The starting design was a 114-residue nanobody seated against a largely helical face of a carrier domain-containing protein from Actinomycetes. All structures and outcomes here were computed, not measured in a laboratory.

Target sequence: MSATTPAPVASSAPWDPRFEQVLRGALRLLSPGDVLAPDTCLSAAGMDSMSTIDTLMQLEDIYEVTFPDDRLTGETFATPGALWAVLGELRAAG

Starting nanobody: QVQLVESGGGLVQAGGSLRLSCAASGSAISDFDVGWYRQAPGKQRELVAAIDTGGDIHYADSVKGRFTLSRDNAKNTVYLQMNSLKPEDTAVYYCNVVGWRIYWGQGTQVTVSS

Co-folded model of the target and the binder:
């Protein structure tokens, strides 16, 4: 009988932990045990105008990007997946 | 299309007062959540004060009791009255509105000398 190293647990998040931490700080209706999914409706999870702007500013600082005017839309901030995709585009450009 | 113009910044001694204005065009300011933000050199932009469409106002702890946010719908303008100013209030102040999209003004410089 031999001991084996447990297989690593695959991450279910399509984004890195800093992104998730920022979003969870803005989502006052999301419990710590709830899953943040790519299609989670951010407004239903508690994101409002002030937390949207705070999220924007934190992401710009952490990832050293600037969201262009044409991306400052409700569609960009509708879900984590939409926001992460736009962020990914901006990181690749810069 | 909404345009925002901030005004009222300047140089003032500690203990003094300034009133900032954020004049909107293109839509009624009452239709938006409106906020004042500031950015000091080398720091992140931070919330100062905000008013929602229902008239509820929030202030950052650092400015409570010294700053007053108000809205004049007839002039399509939001004001930030800043009293008892301190050197740490020195920053560029930005107006922001959130509706179907996010709009920023160009900013106005406030400098508080000791």
């Amino acid at each position: 009988m031999s001991a084996t190293t447990p297989a690593p647990v695959a991450s279910s998040a399509p984004w890195d932990p800093r992104f998730e931490q920022v979003l969870r700080g803005a989502l006052r209706l999301l419990s710590p045990g709830d899953v943040l999914a790519p299609d989670t409706c951010l407004s239903a999870a508690g994101m409002d105008s002030m937390s949207t702007i705070d999220t924007l500013m934190q992401l710009e600082d952490i990832y050293e990007v600037t969201f262009p005017d044409d991306r400052l839309t409700g569609e960009t901030f509708a879900t984590p997946g939409a926001l992460w995709a736009v962020l990914g585009e901006l990181r690749a450009a810069g | 299309q909404v345009q925002l113009v901030e005004s009222g910044g300047g140089l003032v001694q500690a203990g003094g007062s300034l009133r900032l204005s954020c004049a909107a065009s293109g839509s009624a300011i009452s239709d938006f959540d409106v906020g004042w933000y500031r950015q000091a050199p080398g720091k992140q932009r931070e919330l100062v004060a905000a008013i929602d469409t229902g008239g509820d106002i929030h202030y950052a702890d650092s400015v409570k009791g010294r700053f007053t946010l108000s809205r004049d719908n007839a002039k399509n303008t939001v004001y930030l009255q800043m009293n008892s100013l301190k050197p740490e209030d020195t920053a560029v102040y930005y107006c922001n509105v959130v509706g179907w999209r996010i709009y920023w003004g160009q900013g106005t410089q406030v400098t508080v000398s000791s």

Numbering runs sequentially along each chain, with no antibody scheme. The binder's Tyr37, Asn96, Val98, Ile102 and Trp104 gathered around target Ile53, while CDR2 covered target Met50 and Asp33 in CDR1 hydrogen-bonded to target Ser49. CDR3 also formed hydrogen bonds with the target backbone at Asp69, Leu72 and Gly74.

The first design carried T53S in CDR2, which was predicted to enhance affinity. The threonine had made no steady contact, whereas the serine grazed target Asp48. Elsewhere, binder Arg101 settled against target Leu72, and binder Trp100 lost its backbone hydrogen bond to target Gly74. Removing a methyl group may have let the binder sit a little differently. This design became the incumbent, the best so far and the base for further mutations.

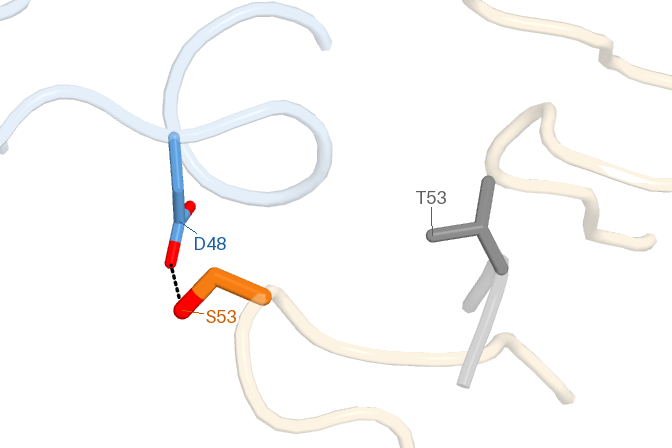
T53S near target Asp48, with the old binder laid onto the new pose, the old side chain gray, the new one orange and the target residue blue. These views use one predicted model apiece and draw its polar contacts as dashes; the text follows the consensus of the predictions, so the two can differ.

With F32Y in CDR1, predicted recognition of the target was poorer than in the incumbent. Neither ring made steady contact with the target. The Gly74 hydrogen bond returned, but binder Arg101 lost its salt bridge to target Asp69 and its contact with Leu72, so the added hydroxyl presumably acted indirectly.

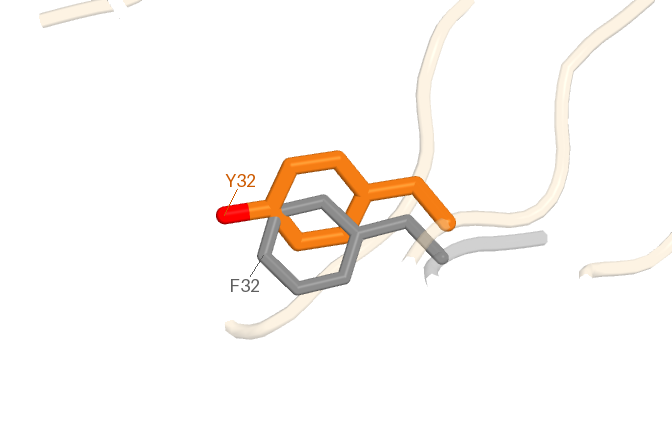
F32Y, with no target residue close enough to draw.

Next came V34A in CDR1, and variant and incumbent were expected to bind about equally. Neither side chain engaged the target, and regaining the Gly74 hydrogen bond brought no evident benefit. The incumbent stayed.

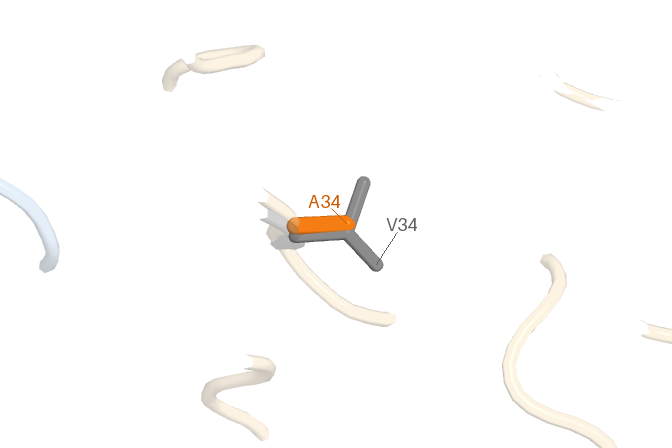
V34A, with no target residue close enough to draw.

S53I in CDR2 was computed to be affinity-reducing. The light touch on target Asp48 disappeared, as did binder Arg101's salt bridge and its packing against target Leu72, although the Gly74 bond returned. Since serine outperformed both threonine and isoleucine, this position may prefer a small, unbranched side chain.

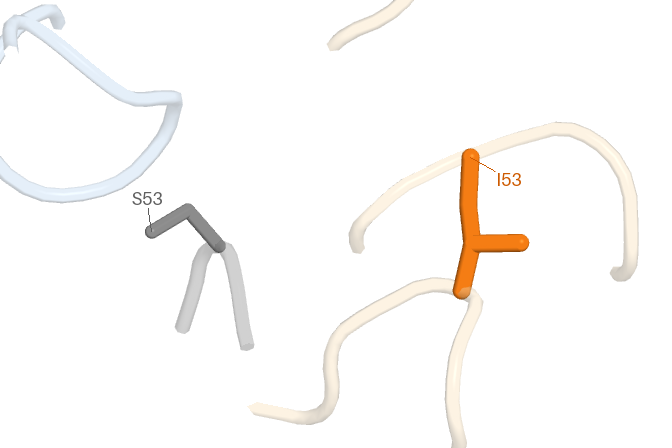
S53I, with the old binder laid onto the new pose and no target residue close enough to draw.

After D33R in CDR1, predicted binding deteriorated sharply. The aspartate had rested against target Ser49 and hydrogen-bonded to it, while the variant could not be placed reliably on the target. Arginine may simply have been too long for a spot so near the helix.

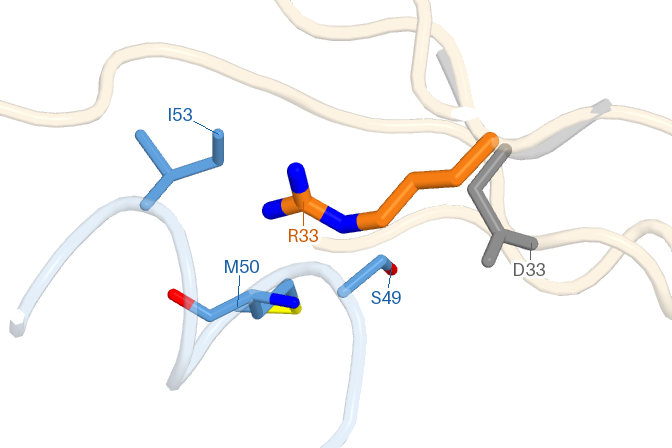
D33R laid onto the earlier pose, with target Ser49, Met50 and Ile53.

For the modelled complex, I102F in CDR3 was a strongly affinity-reducing change. The isoleucine had nestled among target Ile53, Leu72 and Phe77, its backbone hydrogen-bonded to Leu72. With phenylalanine, no trustworthy arrangement emerged. Hydrophobicity alone was apparently insufficient, perhaps because a rigid ring could not fit the same space.

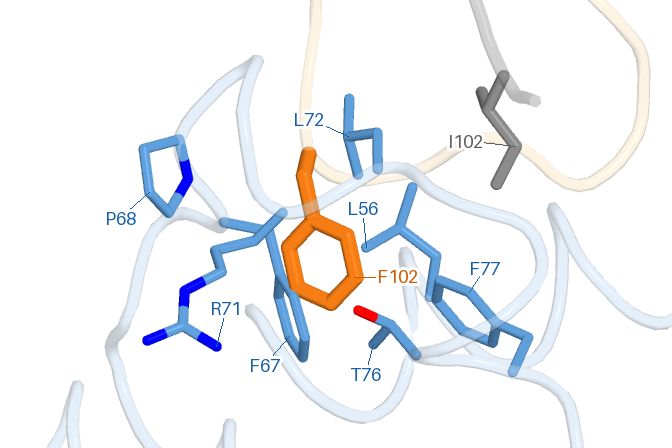
I102F laid onto the earlier pose, with target residues including Leu56, Leu72 and Phe77.

In the I102Y variant, predicted recognition was far poorer than in the incumbent. Isoleucine's hydrophobic contacts again gave way to an uncertain placement. Tyrosine probably posed the same size problem while adding a hydroxyl that is costly to bury.

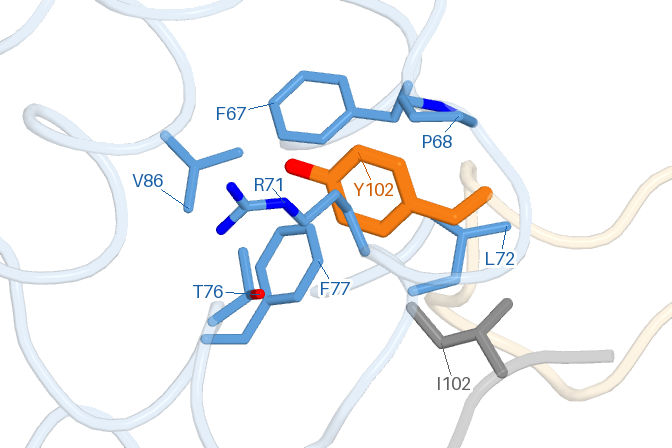
I102Y laid onto the earlier pose, with target residues including Phe67, Leu72 and Phe77.

Then D33F and I102R were tried together, and the variant was expected to bind far more weakly than the incumbent. It had no well-defined binding mode. Phenylalanine cannot reproduce aspartate's side-chain hydrogen bonding near target Ser49, and arginine brings charge to a hydrophobic patch, so either could have been responsible.

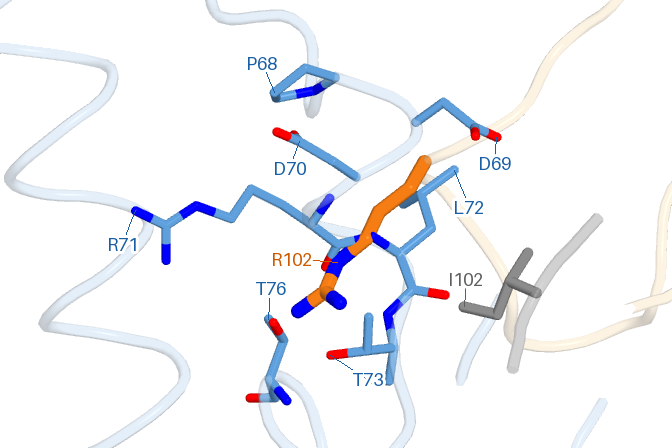
I102R from the double mutant laid onto the earlier pose, with target residues including Asp69, Leu72 and Thr76.

The CDR3 pair N96M and R101A was computed to be severely affinity-reducing. Binder Asn96 had lain against target Ile53, while Arg101 had supplied the Asp69 salt bridge and hydrogen bonds to the target backbone at Asp69 and Leu72. Alanine's side chain can do neither job, but the variant's placement was unresolved and the blame could not be divided.

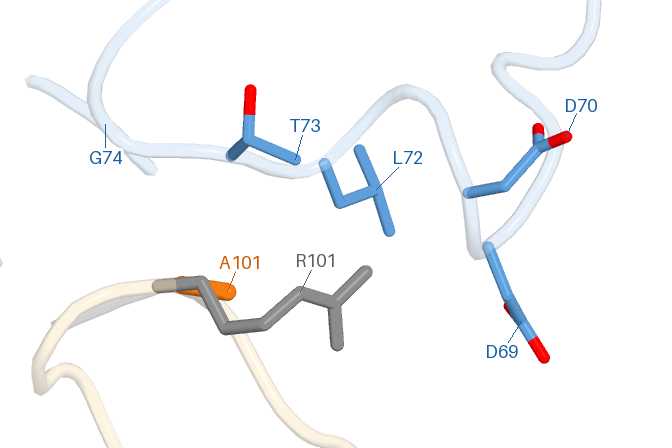
R101A from the double mutant, with target Asp69, Asp70, Leu72, Thr73 and Gly74.

After R101W alone, modelled binding deteriorated greatly. Tryptophan leaned on target Asp70 and Thr73, and the neighboring binder Trp100 gained contacts with target Gly74 and Glu75, but arginine's salt bridge and hydrogen bonds were gone. Extra packing seemed a poor substitute for a positive charge beside this acidic stretch.

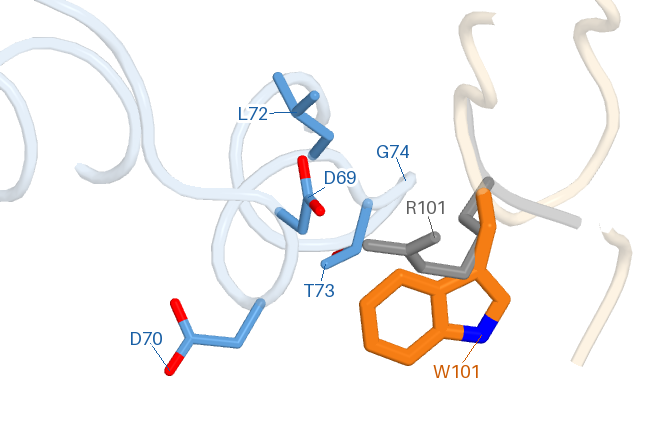
R101W, with target Asp69, Asp70, Leu72, Thr73 and Gly74.

W100E in CDR3 was an affinity-enhancing change in the predicted complex. Tryptophan had only brushed target Gly74, and glutamate likewise only brushed Thr73 and Gly74. A polar residue may suit this peripheral position better, though the contacts did not explain the gain. The new incumbent carried T53S and W100E.

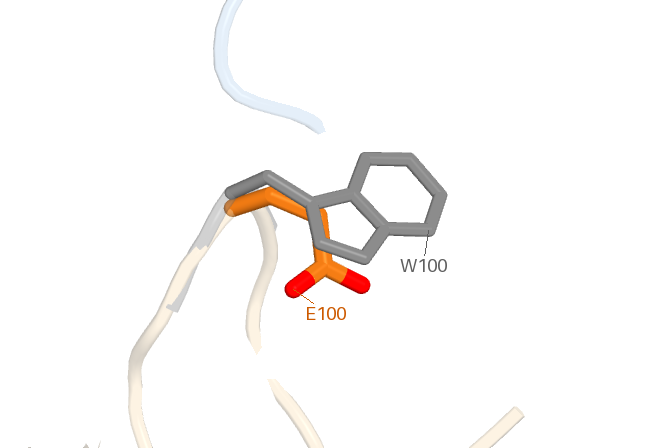
W100E, with no target residue close enough to draw.

With V98Y in CDR3, predicted recognition was about equal to the incumbent's. Valine had contacted target Ser49 and Ile53, whereas tyrosine contacted Ser49 and Thr52. That looked like an even trade along the helix, and the mutation was not kept.

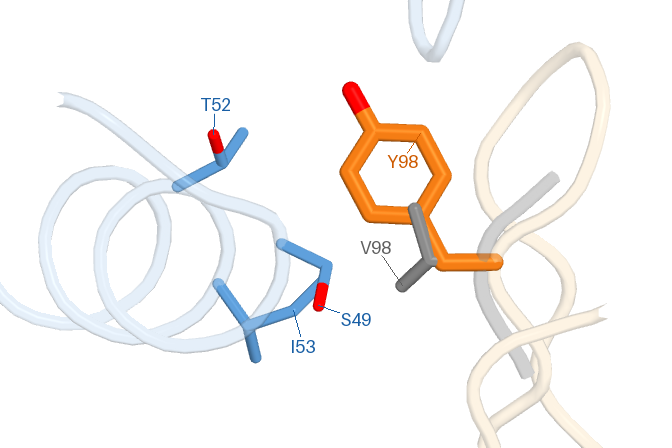
V98Y, with target Ser49, Thr52 and Ile53.

Set against the incumbent, the D33K variant was expected to bind far more weakly. Aspartate's hydrogen bond to target Ser49 had no identifiable replacement, since the complex could not be modelled with confidence. As with arginine, length or positive charge could have been the trouble.

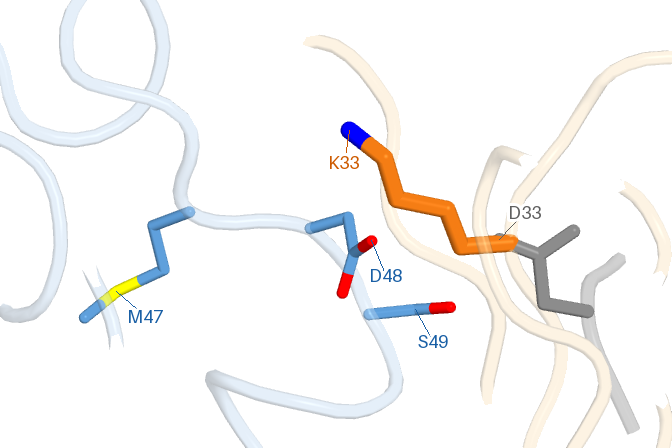
D33K, with target Met47, Asp48 and Ser49.

The prediction for N96L was a large reduction in affinity. Leucine still touched target Ile53, but binder Arg101 lost its salt bridge to target Asp69, and binder Ile102 lost contact with target Phe77. Asparagine may therefore help hold CDR3 in shape, a role that a similarly sized nonpolar residue might not fill.

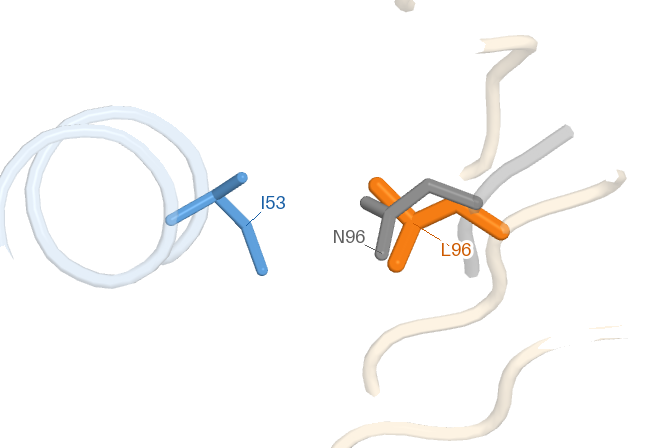
N96L beside target Ile53.

After D52R in CDR2 together with R101S in CDR3, computed binding deteriorated. Binder Asp52 had made no steady contact, and the new arginine formed a salt bridge with target Asp48. Ser101, however, gave up the bonds to target Asp69 and merely skimmed Leu72, Thr73 and Gly74. The new bridge and a restored Gly74 backbone bond apparently did not compensate, although neither mutation was tested alone.

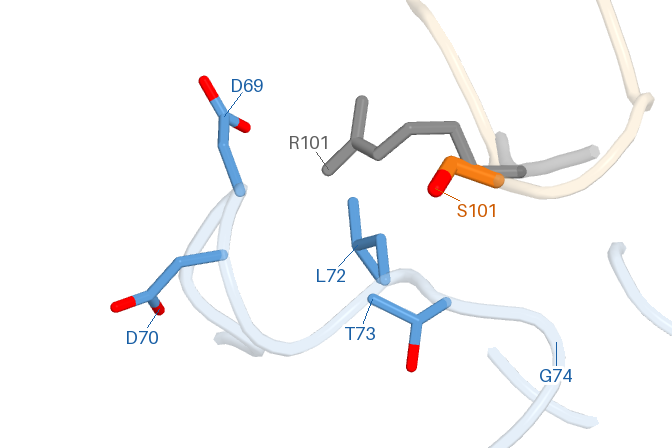
R101S from the double mutant, with target Asp69, Asp70, Leu72, Thr73 and Gly74.

Combining D33G and V34A in CDR1 was predicted to enhance affinity. Glycine lost the hydrogen bond to target Ser49 and scarcely reached it, while position 34 still made no steady contact. Binder Glu100 gained the backbone bond to target Gly74, and binder Ile102 added contact with target Thr52. V34A had been neutral in an earlier background, which pointed to glycine or the combination, perhaps through leaving more room for the helix. Both mutations were kept.

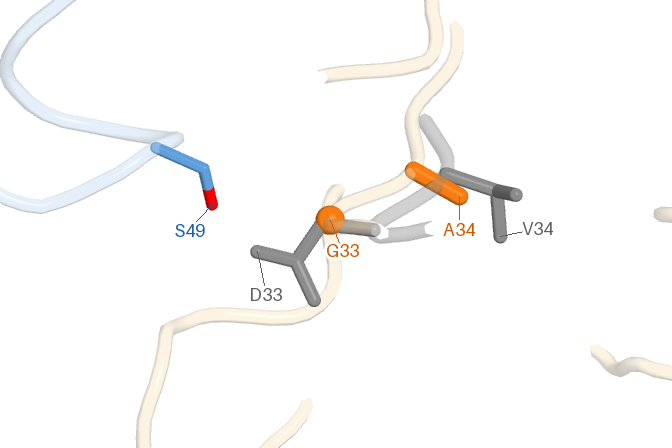
D33G and V34A, with target Ser49.

That design, carrying D33G, V34A, T53S and W100E, was the best overall. Its interface was modelled confidently, and its predicted binding was far better than the starting design's.

Final nanobody: QVQLVESGGGLVQAGGSLRLSCAASGSAISDFGAGWYRQAPGKQRELVAAIDSGGDIHYADSVKGRFTLSRDNAKNTVYLQMNSLKPEDTAVYYCNVVGERIYWGQGTQVTVSS

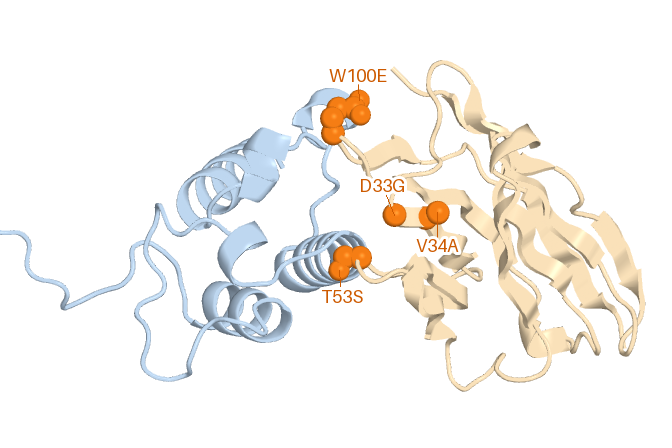
The whole final complex, with the target pale blue, the binder pale orange and the side chains that differ from the start as orange spheres.

For this target, the predictions favored a binder anchored through CDR3. They preferred a branched aliphatic Ile102 against target Thr52, Ile53, Leu72 and Phe77, a positive Arg101 paired with target Asp69, and a polar Asn96 beside target Ile53. Around that core, binder Tyr37, Arg45 and Trp104 covered target Ile53 and Met57, and binder Ala50, Asp52 and His58 covered target Met50, though none of these was varied alone.

The predicted gains came from smaller side chains around the binder's anchors: serine at 53, glutamate at 100, and glycine at 33 alongside alanine at 34. Position 98 accepted either valine or tyrosine. The predictions argued against long, positive residues at 33, tyrosine at 32, isoleucine at 53, leucine at 96, aromatic rings at 102, and trading away Arg101 for contacts elsewhere.